User: The target is a bacterial metal-binding protein.

Target sequence: MEPPKELEGHRFVGDKRIQRVHDLDSCAHEDVIGGICTSRSYATFGPDELREARNRGYKPAACCS

Starting antibody Fv, numbered sequentially along each chain (H: heavy, L: light; target residues have no prefix): VH: QVQLKESGPDLVQPSQTLSLTCTVSGFSHTNYSDHWVRQPPGKGLEWVGTLLVSGKTVYNSALKSRLSISRDTSKNQVFLKLSSLETEDTAMYYCTRVDLASDTLTALEYWGQGTSVTVSS VL: DIQMTQTTSSLSASLGDRVTFSCRASQDVDDYLNWYQQKPDGTVKLLIFYANRLQSGVPSRFSGSGSGTDYSLTIANLEQEDFATYFCQQSFIEKYTFGSGTKLEIK

Predicted structure:
């Protein structure tokens, strides 16, 4: 999917509302990602990796599997 | 405040096509999905289908061969068409909206009052 | 597809009682489980979202619990306006599904 501008250069985005992380390379739910960005309650990760997201307490979103 | 209002015919005949309109007011952003839900008399709520912001549709498998959901964003309207009507399609029809940017996440936050449709010969 | 099961079709209770509604999903819905109230006039409103979070304007006597496949709605200290039908619904996958509903009737 084409990522929102706010997420340019990022593979992983965390939804702070529910502590779930999306993989933008595999996520098919563009509307959910758009909603996360508009909510302004999201995180990005440095390093940009699932392991880093998990270390910060995020669980993988099932819609991205 | 957000308001949803369903409109359309209250009586239709079998084999015809049902056309319903949902008019939305008071909603201020574009990260939403629109849903239709129906309730046959004396029965529970049944999800009919969804129109995503992308224009992608997801339909109840039992209905999908007869179902079309669309929108006109310039008029703030969402449409339901259900073809080849049967008497079992008699129900209260609700339009609902999910605000994907709100704290309610993917829940059906906004509901219209519903419109009654009878399919009878 | 995910099926939502509410095995109890009706409950009877008195004002001031505590009641609990049960809902089971055919698979793990990752807390994407919502509860709705339908009044006798047909109006529907969201009560609980994401398993246990209270919608704005809903009294605190309503609460949600559960995880995975098993979820519950509890109403403490029942009031007259609480006699209605309650539906659970999953929003985990794009094909939303509802339970069949449990009607709360006055004893």
């Amino acid at each position: 999917m084409e990522p929102p501008k706010e997420l340019e250069g990022h593979r992983f985005v965390g939804d702070k509302r529910i502590q779930r992380v999306h993989d933008l390379d595999s996520c098919a739910h563009e509307d959910v990602i758009g909603g996360i960005c508009t909510s302004r309650s999201y995180a990005t990760f440095g390093p940009d990796e699932l392991r880093e997201a998990r270390n910060r307490g995020y669980k993988p979103a099932a819609c991205c599997s | 405040q957000v308001q949803l209002k369903e409109s359309g015919p209250d009586l239709v005949q079998p084999s015809q096509t049902l056309s319903l309109t949902c008019t939305v007011s008071g909603f201020s952003h574009t990260n939403y999905s629109d849903h239709w839900v129906r309730q046959p008399p004396g029965k529970g709520l049944e999800w009919v289908g969804t129109l995503l912001v992308s224009g992608k549709t997801v339909y109840n498998s039992a209905l999908k061969s007869r179902l079309s959901i669309s929108r006109d964003t310039s008029k703030n309207q969402v449409f339901l068409k259900l073809s080849s009507l049967e008497t079992e399609d008699t129900a209260m029809y609700y339009c609902t909206r999910v605000d994907l940017a709100s704290d309610t996440l993917t829940a059906l936050e906004y509901w219209g009052q519903g419109t009654s449709v009878t399919v009878s010969s | 597809d995910i099926q939502m099961t509410q095995t109890t079709s009706s409950l009877s209770a008195s004002l001031g009682d505590r009641v609990t509604f049960s809902c089971r999903a055919s698979q793990d819905v990752d807390d994407y489980l919502n509860w709705y109230q339908q009044k006798p006039d047909g109006t529907v409103k969201l009560l609980i979202f994401y398993a246990n979070r209270l919608q704005s304007g809903v009294p605190s006597r309503f609460s949600g619990s559960g995880s995975g496949t098993d979820y519950s709605l509890t109403i403490a200290n029942l009031e007259q306006e609480d006699f209605a039908t309650y539906f659970c619904q999953q929003s985990f996958i794009e094909k939303y599904t509802f339970g069949s509903g449990t009607k709360l009737e006055i004893k």

Advisor: Every structure and binding outcome here comes from prediction, with nothing measured.

User: What does H:N31S+H:L105W do? H:N31 in CDR-H1 lies against G34 and G35 and hydrogen-bonds to T38, while H:L105 in CDR-H3 rests on R17 and I18.

Advisor: The modelled interface deteriorates sharply, and the antibody can no longer be placed reliably. Serine may be too short or tryptophan too bulky, but the pair cannot be separated.

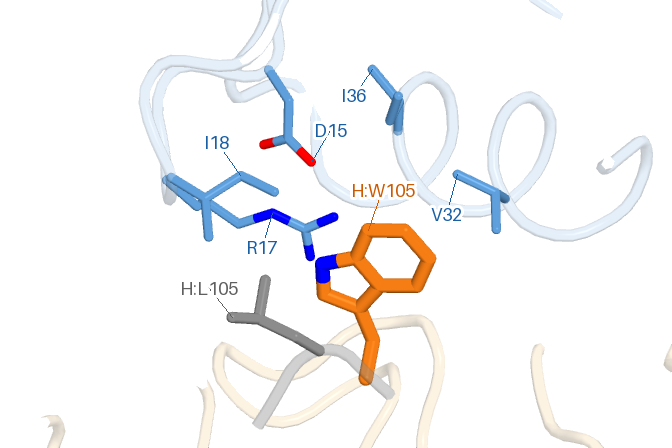
H:L105W near R17 and I18, with the old side chain gray, the new one orange and target residues blue. Throughout, dashed lines are the polar contacts of just the one model drawn; some don't hold up in repeat predictions, and the text doesn't count them.

User: And H:S54D+H:L100I? H:S54 in CDR-H2 has no lasting contact. H:L100 in CDR-H3 touches D31 and hydrogen-bonds to R17 through its backbone.

Advisor: Predicted binding is greatly reduced, again with no trustworthy pose. An aspartate near the acidic E30 and D31 could be repelled, or isoleucine's branching could disturb the loop.

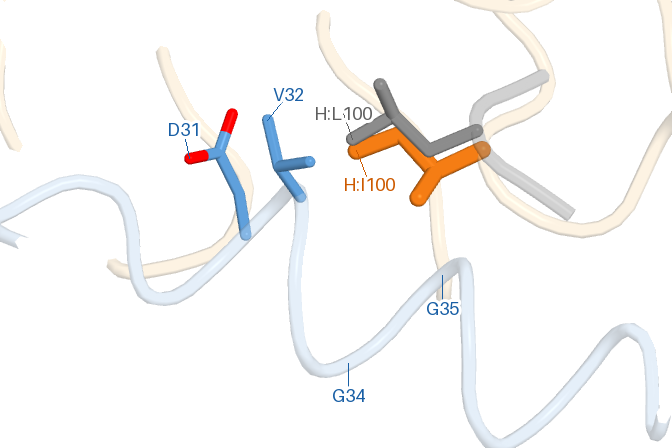
H:L100I near D31, V32, G34 and G35, with the variant overlaid on the earlier pose.

User: H:T106 in CDR-H3 makes no consistent contact. What about H:T106V?

Advisor: The modelled interface improves, making this the running best. Valine packs against D31 and V32, probably because a methyl suits that surface better than a hydroxyl. The antibody shifts: H:S33 hydrogen-bonds to D31, H:L52 meets E30, and H:N31 trades its earlier contacts for simple packing on T38.

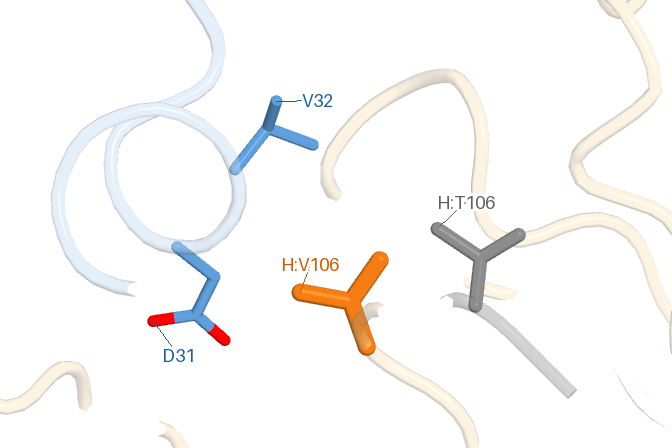
H:T106V beside D31 and V32.

User: H:K56 in CDR-H2 only grazes E30. How does H:K56R fare?

Advisor: Predicted binding is improved, and the mutation is kept. Arginine forms a salt bridge with E30, likely helped by its reach and broad guanidinium group. L:E94 also ends up near the like charge of E30.

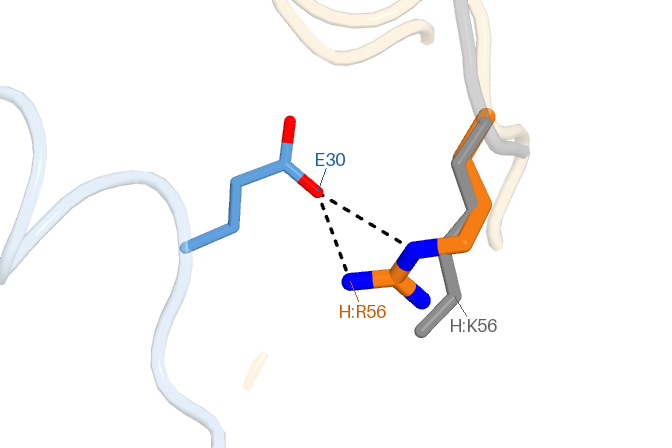
H:K56R beside E30.

User: What if H:N31, now resting on T38, is changed by H:N31D?

Advisor: Predicted binding is essentially unchanged, so asparagine stays. The similarly shaped aspartate makes the same contact, suggesting that charge matters little here.

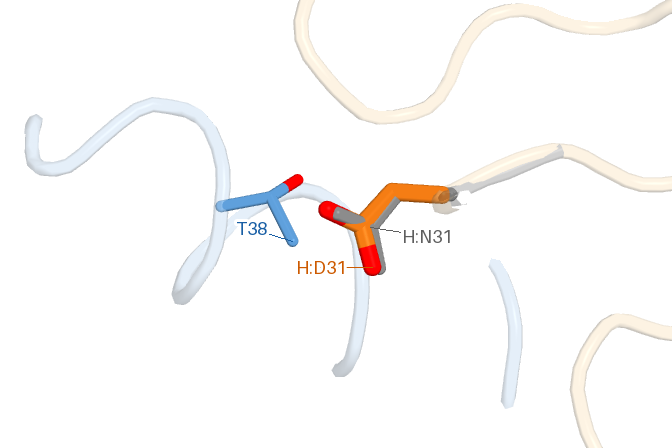
H:N31D beside T38.

User: Consider H:L105F+L:I93T. H:L105 sits on R17 and I18, and L:I93 in CDR-L3 brushes H29.

Advisor: The modelled interface improves, and both mutations join the running best. Each residue keeps the same partners, and H:D103 gains a salt bridge to R17. Lost are the H:S54 backbone bond to E30, the L:D31 salt bridge to R20 and the L:R53 bond to the R17 backbone. A flat ring may cover R17 and I18 better, though neither mutation is isolated.

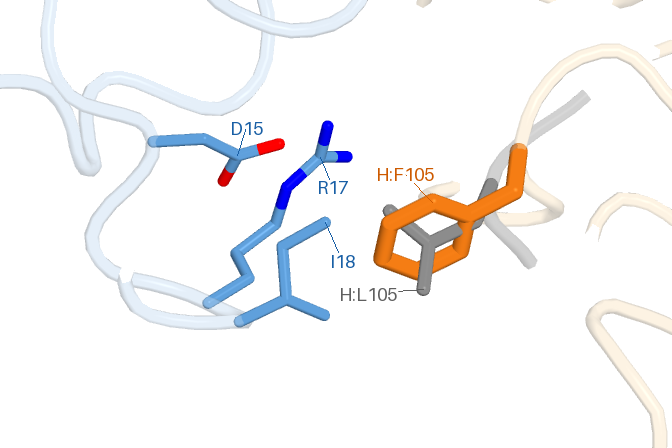
H:L105F near D15, R17 and I18.

User: H:L100 now packs against D31 and G35, with a backbone hydrogen bond to T38. What does H:L100R give?

Advisor: The running best stands, with predicted binding about the same. Arginine touches D31 and G34 and forms a salt bridge with D31, while H:N31 hydrogen-bonds to T38. Losing leucine's G35 contact and backbone bond may offset these gains.

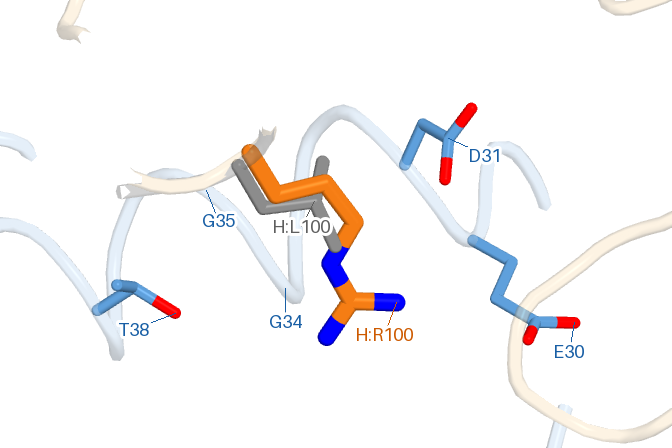
H:L100R near D31, G34, G35 and T38.

User: And H:V53I, where the CDR-H2 valine hardly reaches D31?

Advisor: The modelled interface holds steady, and valine is retained. Isoleucine is just as marginal, so its extra carbon seems to find nothing to fill.

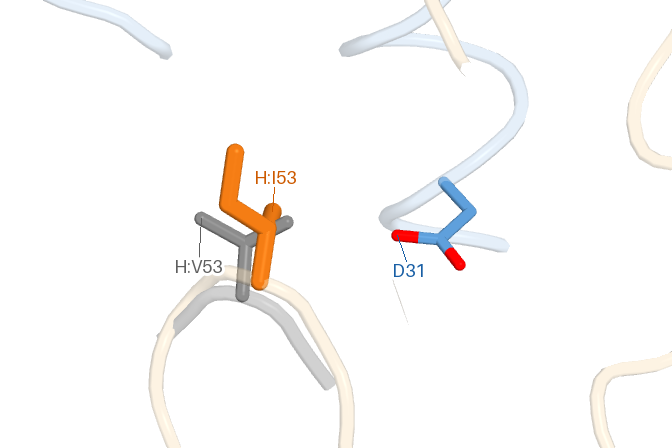
H:V53I near D31.

User: How about H:N31Y+L:F92Y? H:N31 touches T38, and L:F92 in CDR-L3 lies on A62 and C63.

Advisor: The modelled interface deteriorates markedly. H:Y31 spreads over G34, G35 and T38, while L:Y92 keeps only A62. The antibody moves, breaking the links from H:S33 to D31 and from H:L52 and H:S54 to E30. Either added bulk against the helix or a hydroxyl in a nonpolar contact could be responsible.

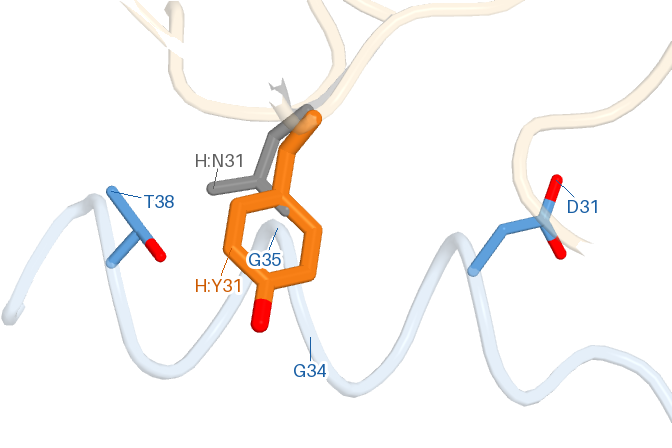
H:N31Y near G34, G35 and T38, with the earlier binder overlaid on the new pose.

User: L:E94 in CDR-L3 packs against H29 and hydrogen-bonds to the E30 backbone, close to that residue's negative charge. What happens with L:E94T?

Advisor: Predicted binding is reduced. Threonine keeps the H29 contact but loses the hydrogen bond, which is apparently worth more than relief from the repulsion.

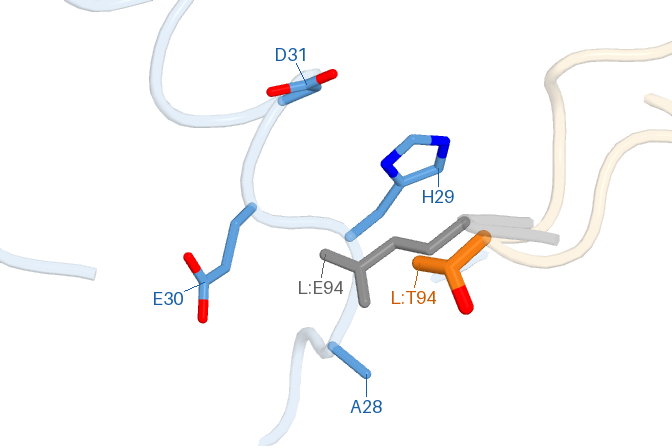
L:E94T near H29 and E30.

User: And H:L100I+L:E94R, changing the leucine on D31, G35 and T38 and that same glutamate?

Advisor: Here the modelled interface deteriorates. H:I100 keeps D31 and the T38 bond but swaps G35 for G34, and H:N31 leaves T38. L:R94 touches A28 and H29 and bonds to the A28 backbone, without pairing with E30. The missing E30 backbone bond may again matter, although isoleucine could contribute.

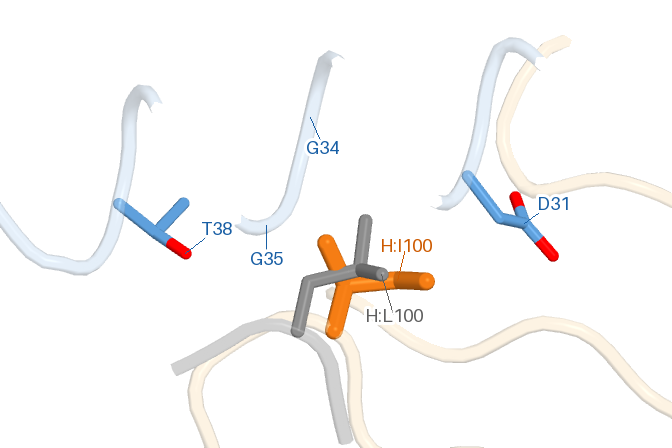
H:L100I near D31, G34, G35 and T38.

User: L:T93 has only a glancing contact with H29. What about L:T93L?

Advisor: Predicted binding is effectively unchanged, so threonine remains. Leucine makes no more contact. This tolerance hints that H:L105F supplied the earlier joint gain, without proving it.

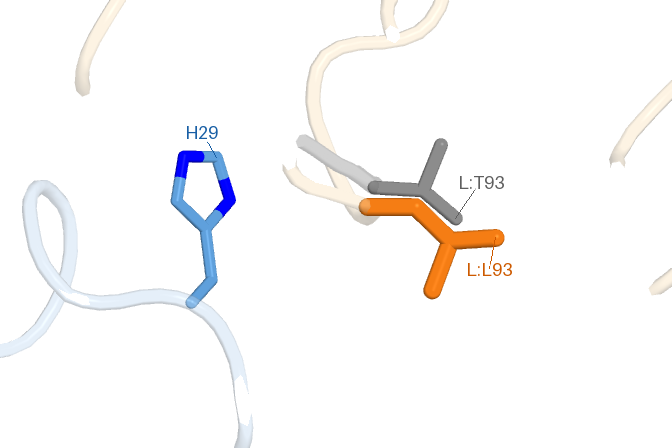
L:T93L near H29.

User: H:L52 in CDR-H2 rests against E30. What does H:L52E do?

Advisor: There is a large reduction in predicted binding. The glutamate sits near D31, the pose changes, and H:N31, H:S33 and H:S54 lose hold of T38, D31 and E30, respectively. Repulsion from the acidic patch is the likely cause.

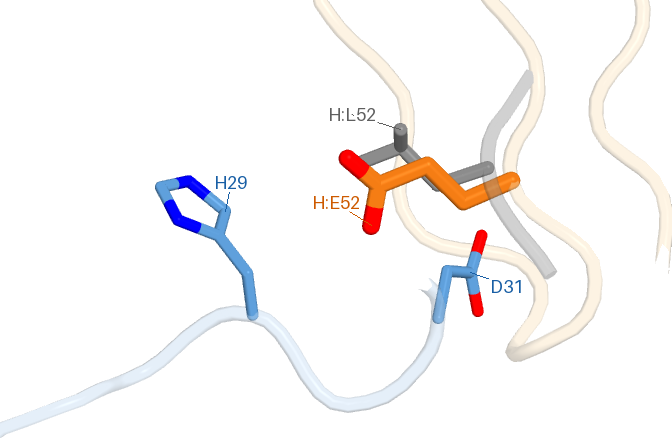
H:L52E near H29 and D31, with the earlier binder overlaid on the new pose.

User: What of H:L100E+L:F92I? The leucine contacts D31, G35 and T38, and the phenylalanine covers A62 and C63.

Advisor: The modelled interface deteriorates badly. In a shifted pose, H:E100 makes only a backbone bond to R17, and L:I92 loses C63. H:S33 and H:L52 disengage, and H:S54 moves from E30 to D31. D31 may repel the new acid, but losing the aromatic ring could also hurt.

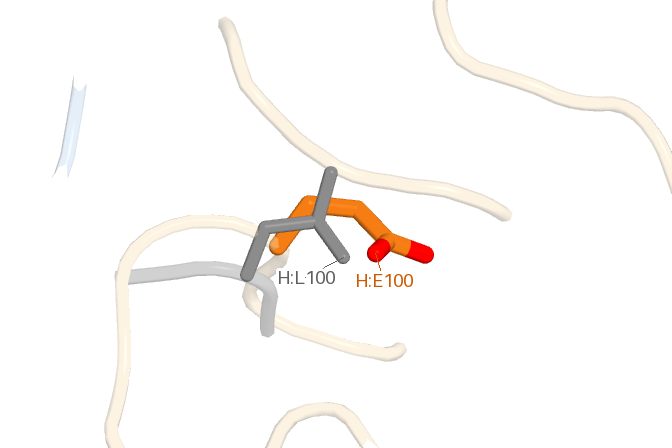
H:L100E with the earlier binder overlaid on the new pose, and no target residue near enough to draw.

User: L:Y50 in CDR-L2 lies against I18. How does L:Y50L compare?

Advisor: Predicted binding is reduced. Leucine still touches I18, and L:R53 regains its bond to the R17 backbone, so the contacts do not explain the drop. Perhaps the ring fits better.

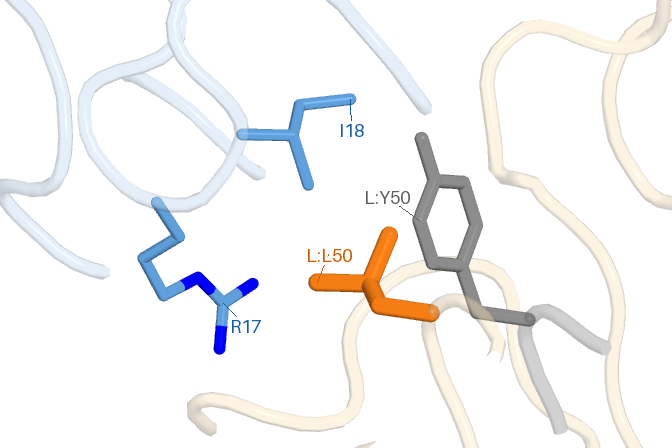
L:Y50L near R17 and I18.

User: And L:Y50M+L:E94Y, replacing the tyrosine on I18 and the glutamate at H29 and E30?

Advisor: With this variant the modelled interface deteriorates. L:M50 keeps I18, and L:Y94 packs against and hydrogen-bonds to H29, leaving E30. The antibody shifts, gaining CDR-H3 backbone bonds to R17 but losing the H:R56 salt bridge and the H:S33 and H:L52 contacts. Both positions suffer when changed alone, so both may contribute.

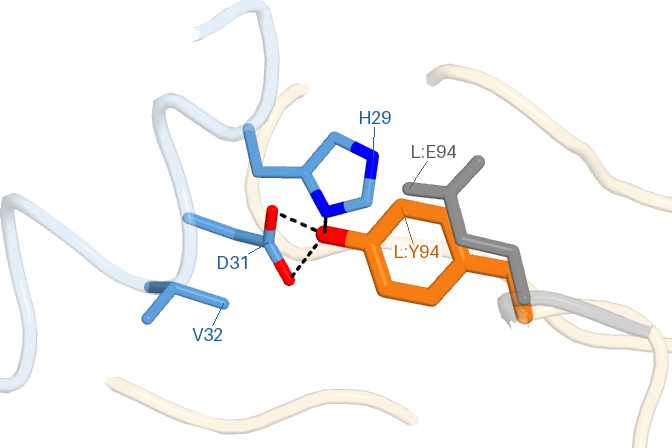
L:E94Y near H29, D31 and V32, with the earlier binder overlaid on the new pose.

User: H:V106 sits on D31 and V32. What does H:V106G do?

Advisor: Predicted binding is reduced. Glycine makes no lasting contact, and the H:L100 backbone bond to T38 disappears. Valine probably both fills space and steadies the loop.

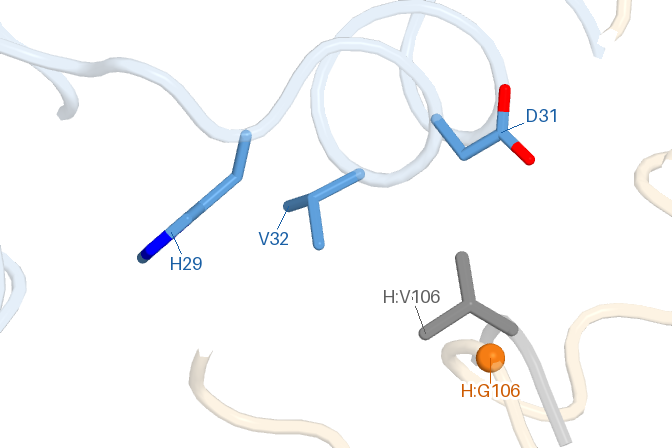
H:V106G near H29, D31 and V32.

User: Which design is best overall, and what does this target want?

Advisor: The best carries H:K56R+H:L105F+H:T106V+L:I93T. Its predicted binding is greatly improved over the start, with moderate confidence in the modelled interface.

Final sequence: VH: QVQLKESGPDLVQPSQTLSLTCTVSGFSHTNYSDHWVRQPPGKGLEWVGTLLVSGRTVYNSALKSRLSISRDTSKNQVFLKLSSLETEDTAMYYCTRVDLASDTFVALEYWGQGTSVTVSS VL: DIQMTQTTSSLSASLGDRVTFSCRASQDVDDYLNWYQQKPDGTVKLLIFYANRLQSGVPSRFSGSGSGTDYSLTIANLEQEDFATYFCQQSFTEKYTFGSGTKLEIK

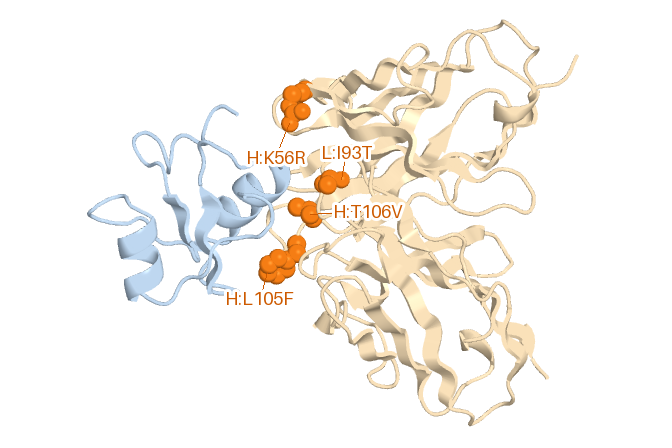
The whole final complex, with the target pale blue, the binder pale orange and the changed side chains as orange spheres.

The predictions favor a close fit around the target's E30–T38 stretch. That means a small nonpolar side chain, H:V106, on D31 and V32, a long cation, H:R56, paired with E30, and the nonpolar H:L52 alongside. H:S33 and H:S54 hydrogen-bond to D31 and E30, and L:E94 does better than its replacements, probably through its E30 backbone bond.

Aromatic rings appear to suit the flanks: L:Y50 on I18 and, on evidence from paired mutations only, H:F105 on R17 and I18 and L:F92 on A62 and C63. H:D103 and L:D30 supply acids for R17 and R20. H:V53 and L:T93 tolerate the swaps tried without gain, as do H:N31 with aspartate and H:L100 with arginine.

The predictions argue against new acids facing E30 and D31, most clearly at H:L52, and against removing the H:V106 side chain or the L:Y50 ring. Large aromatics replacing H:N31, and tryptophan replacing H:L105, are suspect, though neither is tested alone.